# Reading a nanobody interface on a BLUF domain-containing protein

A tryptophan on a helix is the landmark of this site on the target, a BLUF domain-containing protein from Caulobacteraceae. Nearby lie a strand of mixed hydrophobic and charged residues and a short loop.

Target sequence: MLYRVVFVSEMIGGANNTTQSLAEILGASERNNRRDEIGSAMLFHEGEAAQVIEGARADLDRLMSRLWKDPRHHNIRVLDDRPVMQRRMREPARLCALSDRQAADILRGRRLSDLSSAGLEKLLSCEHVRMAA

Starting nanobody: QVQLVETGGGLVQPGGSLRLSCTASGWLSKYQLMNWVRQAPGKGLEWLSSIRGFDDTITYADSVKGRFTISRDNAKNTLYLQMNSLQPDDTAVYFCARGNTYDPGEENTYWGQGTQVTVSS

The predicted pose of the binder on its target:
């Protein structure tokens, strides 16, 4: 049975080493998630990370246990965790990004953690968001 | 959408006990907080207790510590509140909620309809 989890967290450390930190996060996520057949998408904005992960219960639980202990971020808040009928997150680690204009129009001064889980899921579908280089 | 339904309220004499139940229509994640909150007549919301299965978090408000016990049964998708040594000032509507209860209007917090508990002296 396939599950989808939507969560937000606060990034710690790395002191705006965003390019190197993002490369390390994406590389580790892609290797681990491909192995475990987990689909995921991530969005970083103003010190927060929003993520959707999708896969089998046991694999997602192992990932969440690792994430909960990861010193690079904290204050994980799970906004939604439910069974789903069809896979929507097909890539192991997709990075989404908001341009300054998209952030102004969509967030309107709110943080990622202020959005509903449905709103975050829509952003993380990347239908309306360009991939970061 | 998750729906939460509270049951087990009623009329009880001072010193009595009640067990409230909250059944969820959907999956109850071990990663999300479940809460009991009450509202006495003419008063605001009072948080009572929270439970989260992932890290075994259980917390209580000082006003109910030692008298109330929160628990959950994952197989039944059900949250419980055992209330002992009830007093007239425990009279309230009791709600269960999933998520953060600090802001009642928060979009990611789901509330039940409530169950009335009346402690009659």
């Amino acid at each position: 049975m396939l599950y989808r989890v939507v969560f937000v967290s606060e990034m710690i450390g790395g002191a705006n080493n965003t390019t190197q930190s993002l490369a390390e996060i994406l590389g580790a996520s892609e290797r681990n998630n491909r192995r475990d057949e987990i689909g995921s998408a991530m969005l970083f904005h103003e010190g927060e990370a929003a993520q959707v992960i999708e896969g089998a219960r046991a694999d997602l639980d192992r990932l969440m246990s690792r994430l909960w202990k990861d010193p690079r971020h904290h204050n994980i808040r799970v906004l939604d965790d439910r069974p789903v009928m069809q896979r929507r997150m097909r890539e192991p680690a997709r990075l989404c990004a908001l341009s300054d204009r998209q952030a102004a129009d969509i967030l309107r001064g709110r943080r990622l953690s202020d959005l509903s889980s449905a709103g975050l899921e829509k952003l993380l579908s990347c239908e309306h968001v360009r991939m970061a280089a | 959408q998750v729906q939460l339904v509270e049951t087990g309220g009623g009329l009880v004499q001072p010193g009595g006990s009640l067990r409230l139940s909250c059944t969820a229509s959907g999956w109850l994640s071990k990663y999300q907080l479940m809460n009991w909150v009450r509202q006495a007549p003419g008063k605001g919301l009072e948080w009572l207790s929270s439970i989260r299965g992932f890290d075994d978090t259980i917390t209580y408000a000082d006003s109910v510590k030692g008298r109330f016990t929160i628990s959950r049964d994952n197989a039944k998708n059900t949250l419980y509140l055992q209330m002992n040594s009830l007093q007239p000032d425990d009279t309230a509507v009791y709600f269960c909620a999933r998520g953060n209860t600090y802001d009642p209007g928060e979009e990611n917090t789901y509330w039940g309809q409530g169950t009335q508990v009346t402690v009659s002296s």

All structures and outcomes here are computed by a structural model, so they are plausible but untested. Each round compares a variant with the current lead, initially the starting nanobody. Numbering is sequential along each chain and follows no antibody scheme.

## Round 1: W27F

Problem: The binder's Trp27, in CDR1, rests against the target's Tyr3, Arg57, Asp81 and Pro83. What happens with phenylalanine there?

Solution: Predicted affinity decreases, and the start remains the current lead. The model cannot place the variant reliably. The smaller ring probably covers less of this patch.

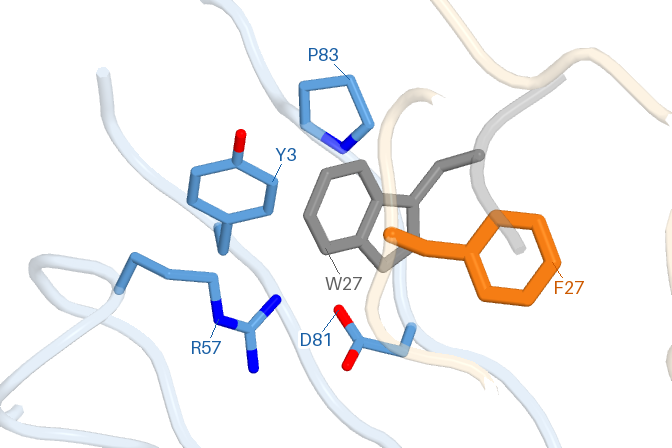
W27F, with the old side chain gray, the new one orange, and target Tyr3, Arg57, Asp81 and Pro83 blue. Each close-up shows one of several predicted models, with close polar atoms joined by dashes; the discussion ignores those that don't recur across predictions.

## Round 2: Q32F/F54D

Problem: Gln32 in CDR1 touches target Val78 and hydrogen-bonds to the backbone of Val78 and Leu79. Phe54 in CDR2 lies against target Ser65 and Trp68. How do phenylalanine at 32 and aspartate at 54 compare?

Solution: Predicted affinity increases, and both changes are carried forward. Phe32 contacts target Val78, Asp80 and Asp81, while Asp54 touches and hydrogen-bonds to target Trp68. Binder Arg98 gains a hydrogen bond to the target's Leu79 backbone, and binder Lys30 loses its salt bridge to target Asp61. This round alone cannot credit either change.

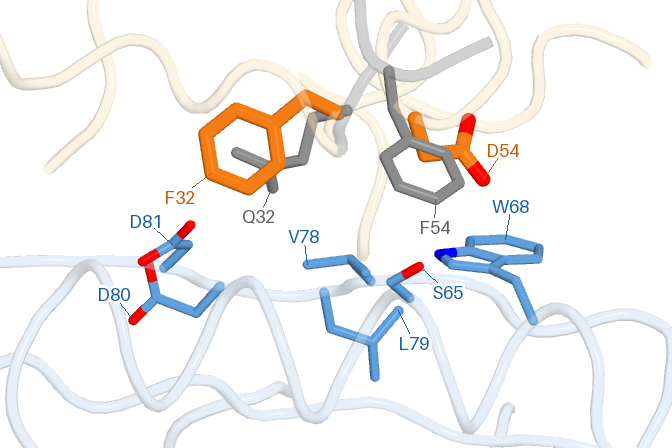
Q32F/F54D beside target Ser65, Trp68 and Val78 through Asp81.

## Round 3: W27F

Problem: In the new lead, Trp27 touches only target Asp81. How does phenylalanine fare in this setting?

Solution: By the model, the variant is far less likely to bind, so Trp27 stays. No dependable pose emerges, and tryptophan's limited contact does not explain so large a drop.

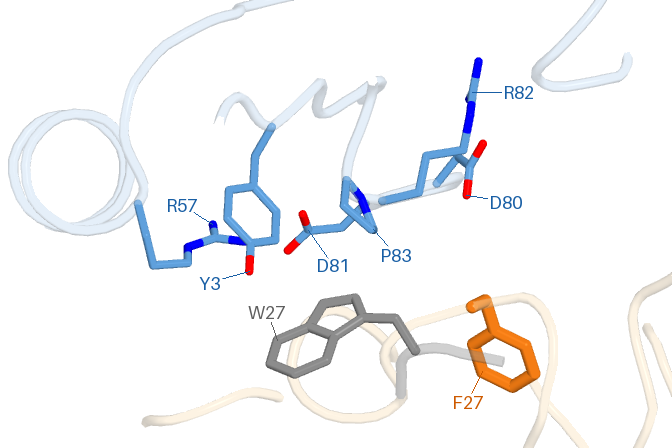
W27F laid onto the earlier pose, near target Tyr3, Arg57 and Asp80 through Pro83.

## Round 4: R98L

Problem: Arg98 in CDR3 hydrogen-bonds to the backbone of target Leu79. What does leucine do in its place?

Solution: Predicted affinity decreases sharply, and Arg98 is kept. The variant's placement is uncertain. Leucine's side chain is shorter and cannot donate a hydrogen bond, which likely removes a link to the strand.

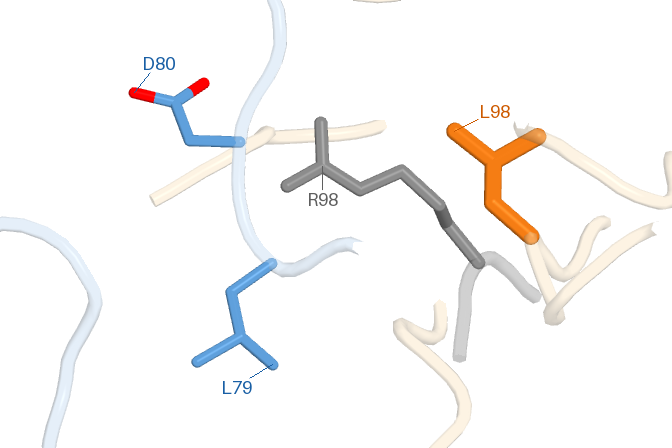
R98L beside target Leu79 and Asp80.

## Round 5: F32Q

Problem: Phe32 sits against target Val78, Asp80 and Asp81. What if glutamine returns while binder Asp54 remains?

Solution: Binding becomes much less likely in the model, with no trustworthy pose, and Phe32 stays. This suggests that phenylalanine drove the gain in round 2, perhaps by covering the strand with a broad nonpolar face.

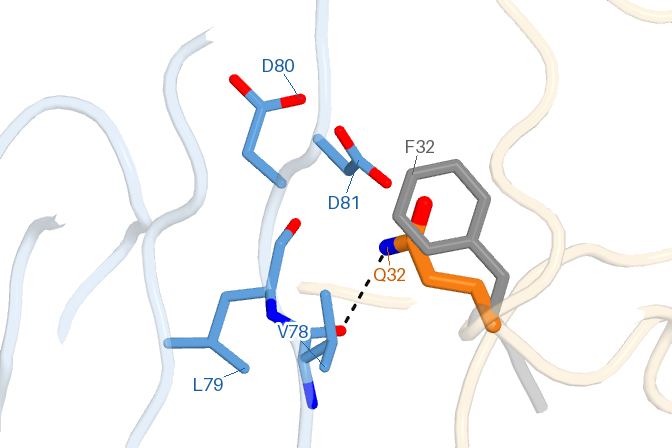
F32Q beside target Val78, Leu79, Asp80 and Asp81.

## Round 6: E107Q/N108M

Problem: In CDR3, Glu107 touches target Ser116. Asn108 contacts target Leu79 and Ser116 and hydrogen-bonds to the backbone of Ser113, Leu115 and Ser117. What follows when they become glutamine and methionine?

Solution: A large decrease in predicted affinity leaves the current lead in place. New contacts cannot be assigned. Losing asparagine's hydrogen bonds is a plausible cause, though the two changes are not separated.

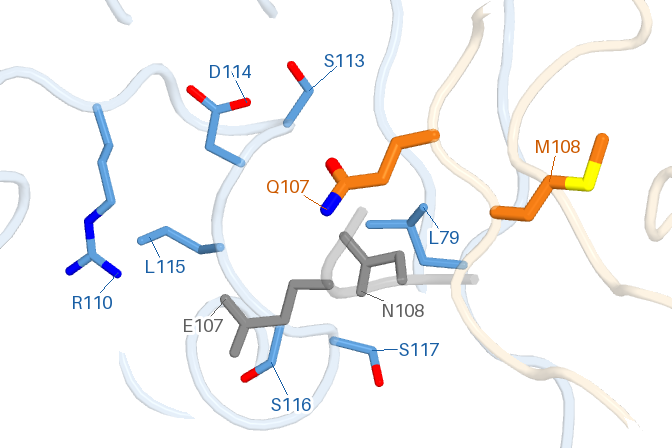
E107Q/N108M laid onto the earlier pose, near target Leu79, Arg110 and Ser113 through Ser117.

## Round 7: Y31L

Problem: Tyr31 in CDR1 hydrogen-bonds to target Asp61 and leans on Met64 and Val78. How does leucine compare?

Solution: The model rates it far less likely to bind and finds no settled pose, so Tyr31 remains. Leucine is hydrophobic, but this spot probably suits a ring carrying a hydroxyl that reaches the aspartate.

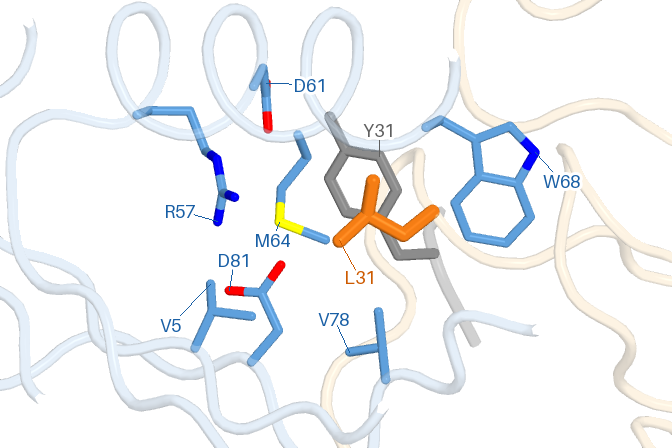
Y31L among target residues including Asp61, Met64, Trp68 and Val78.

## Round 8: E107P

Problem: Glu107 lies against Ser116 in the target's loop. What is the effect of proline?

Solution: Predicted affinity increases, making this variant the current lead. Pro107 keeps the contact with target Ser116, and binder Lys30 regains its salt bridge to target Asp61. Proline restricts the backbone and may steady CDR3, although removing a negative charge could also help.

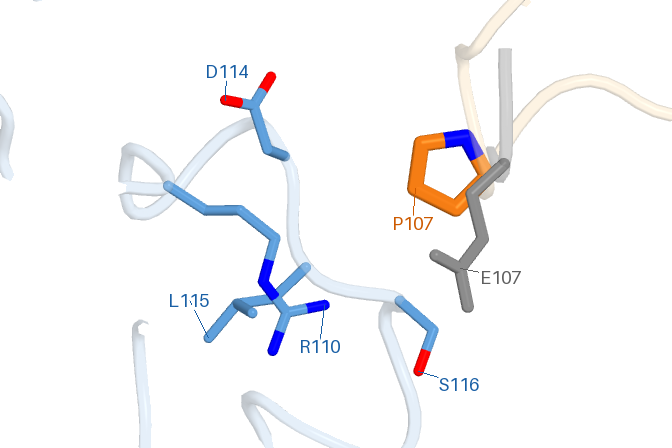
E107P beside target Arg110, Asp114, Leu115 and Ser116.

## Round 9: K30Y/F32E

Problem: Lys30 in CDR1 pairs with target Asp61, and Phe32 covers target Val78, Asp80 and Asp81. What do tyrosine at 30 and glutamate at 32 bring?

Solution: Predicted affinity decreases steeply, and neither change is kept. The pose is unresolved. Tyrosine cannot form the salt bridge, and glutamate would put negative charge beside the target's aspartates, so either or both may be responsible.

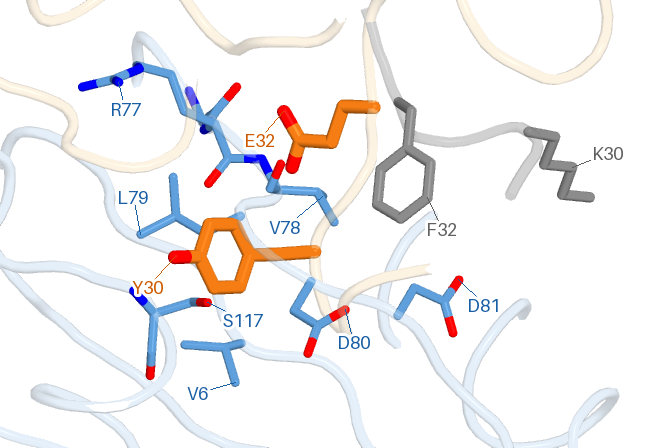
K30Y/F32E laid onto the earlier pose, near target residues including Ile76 through Asp81.

## Round 10: Y31H

Problem: Tyr31 now touches target Asp61, Met64 and Val78, still hydrogen-bonding to Asp61. How does histidine fare?

Solution: This variant is much less likely to bind, by the model, and tyrosine stays. There is no reliable pose to inspect. Histidine is aromatic and can hydrogen-bond, but it may be too short and polar to serve both the aspartate and the hydrophobic residues.

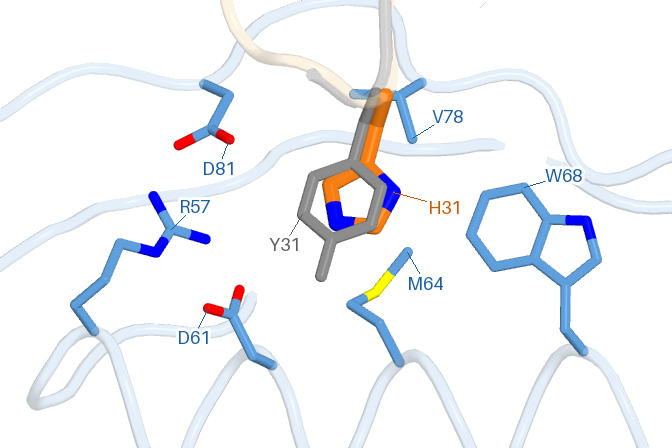
Y31H laid onto the earlier pose, near target Asp61, Met64, Trp68 and Val78.

## Round 11: W27F/E106N

Problem: Trp27 now meets target Tyr3, Asp81 and Arg82, while Glu106 in CDR3 forms a salt bridge with target Arg77. What happens with phenylalanine and asparagine, respectively?

Solution: The pair greatly decreases predicted affinity and is set aside. The model is unsure where the variant sits. Since W27F is unfavorable alone in earlier leads, it may suffice here, leaving the cost of losing the salt bridge unknown.

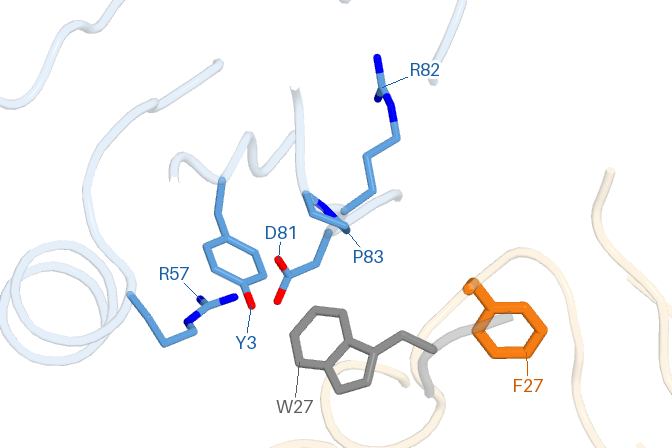
W27F laid onto the earlier pose, near target Tyr3, Arg57 and Asp81 through Pro83.

## Round 12: D54F

Problem: Asp54 has no consistent target contact in the current lead. What if phenylalanine returns?

Solution: The model finds binding more likely, and Phe54 joins the current lead. Its ring rests on target Trp68, whose large indole surface probably prefers a nonpolar neighbor to a charged one.

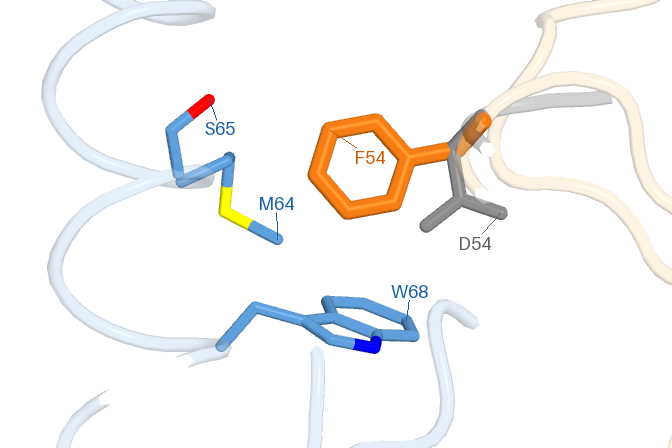
D54F beside target Met64, Ser65 and Trp68.

## Round 13: F54V

Problem: Phe54 contacts target Trp68. How does valine compare?

Solution: Predicted affinity is about unchanged, so the current lead keeps Phe54. Val54 also touches target Trp68, as binder Tyr31 now does, while the salt bridge from binder Lys30 to target Asp61 disappears. Nonpolar contact seems to matter more at 54 than an aromatic ring.

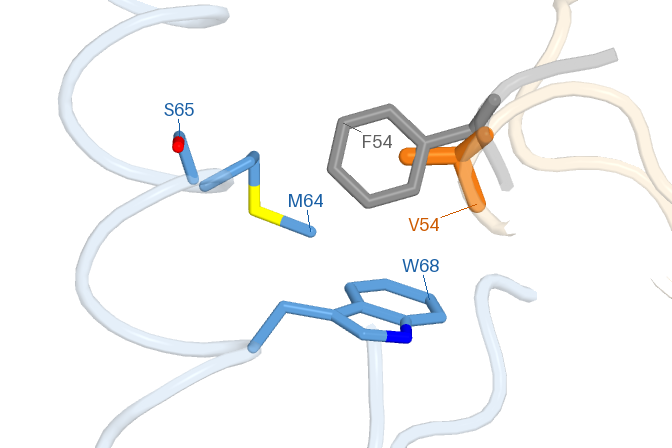
F54V beside target Met64, Ser65 and Trp68.

## Round 14: F32G

Problem: Phe32 still lies across target Val78, Asp80 and Asp81. What does glycine do there?

Solution: Predicted affinity decreases greatly, and Phe32 is retained. No clear binding arrangement emerges. Glycine has no side chain to cover the strand and may also loosen CDR1.

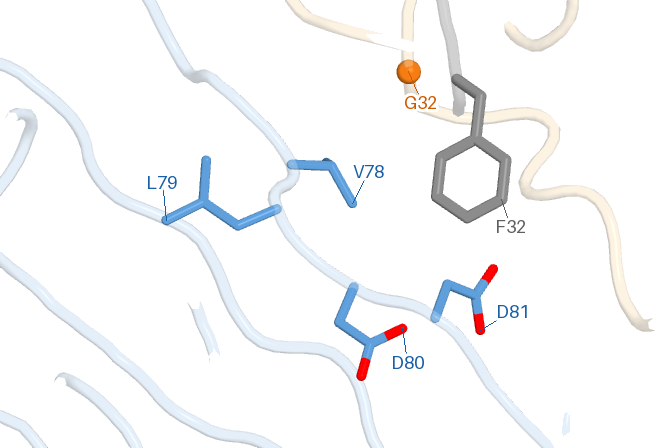
F32G beside target Val78, Leu79, Asp80 and Asp81.

## Round 15: D55P

Problem: Asp55 in CDR2 only grazes target Trp68. What follows when it becomes proline?

Solution: Predicted affinity increases, and the change is kept. Pro55 settles against target Trp68, and binder Tyr31 gains contact with that residue too. Proline's ring likely offers the indole a better surface than a carboxylate does, and it may stiffen CDR2.

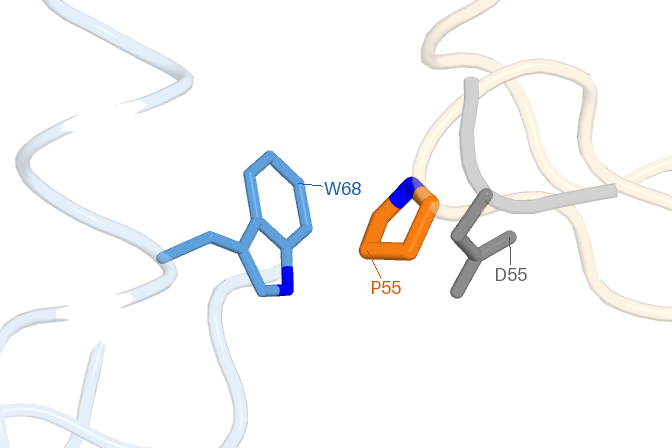
D55P beside target Trp68.

## What this target wants

The best design of the series carries Q32F/D55P/E107P. By the model, it is far more likely to bind than the start, and its interface is predicted with confidence.

Final nanobody: QVQLVETGGGLVQPGGSLRLSCTASGWLSKYFLMNWVRQAPGKGLEWLSSIRGFPDTITYADSVKGRFTISRDNAKNTLYLQMNSLQPDDTAVYFCARGNTYDPGEPNTYWGQGTQVTVSS

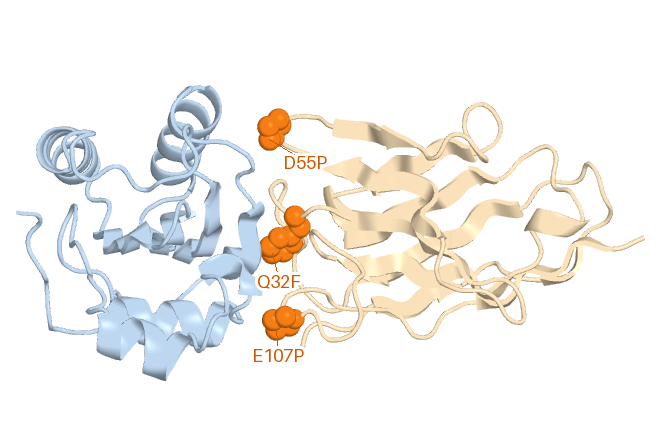
The final complex, with the target pale blue, the binder pale orange and the Q32F/D55P/E107P side chains as orange spheres.

The predictions favor an aromatic CDR1 at the heart of the interface. Trp27 covers target Tyr3, Arg57 and Asp81, Tyr31 joins a hydrogen bond to target Asp61 with hydrophobic contact, and Phe32 lies along the strand. Binder Ser29 and Lys30 add polar links to target Asp81 and Asp61, though neither is changed alone.

Around target Trp68, the model prefers nonpolar CDR2 residues: phenylalanine or valine at 54 and proline at 55. In CDR3, it favors proline at 107 and side chains that hydrogen-bond to the target's backbone, namely Arg98 and, less certainly, Asn108.

The predictions argue against shrinking the aromatics at 27, 31 and 32, trading those CDR3 hydrogen bonds for hydrophobic side chains, or leaving aspartates beside the target's tryptophan.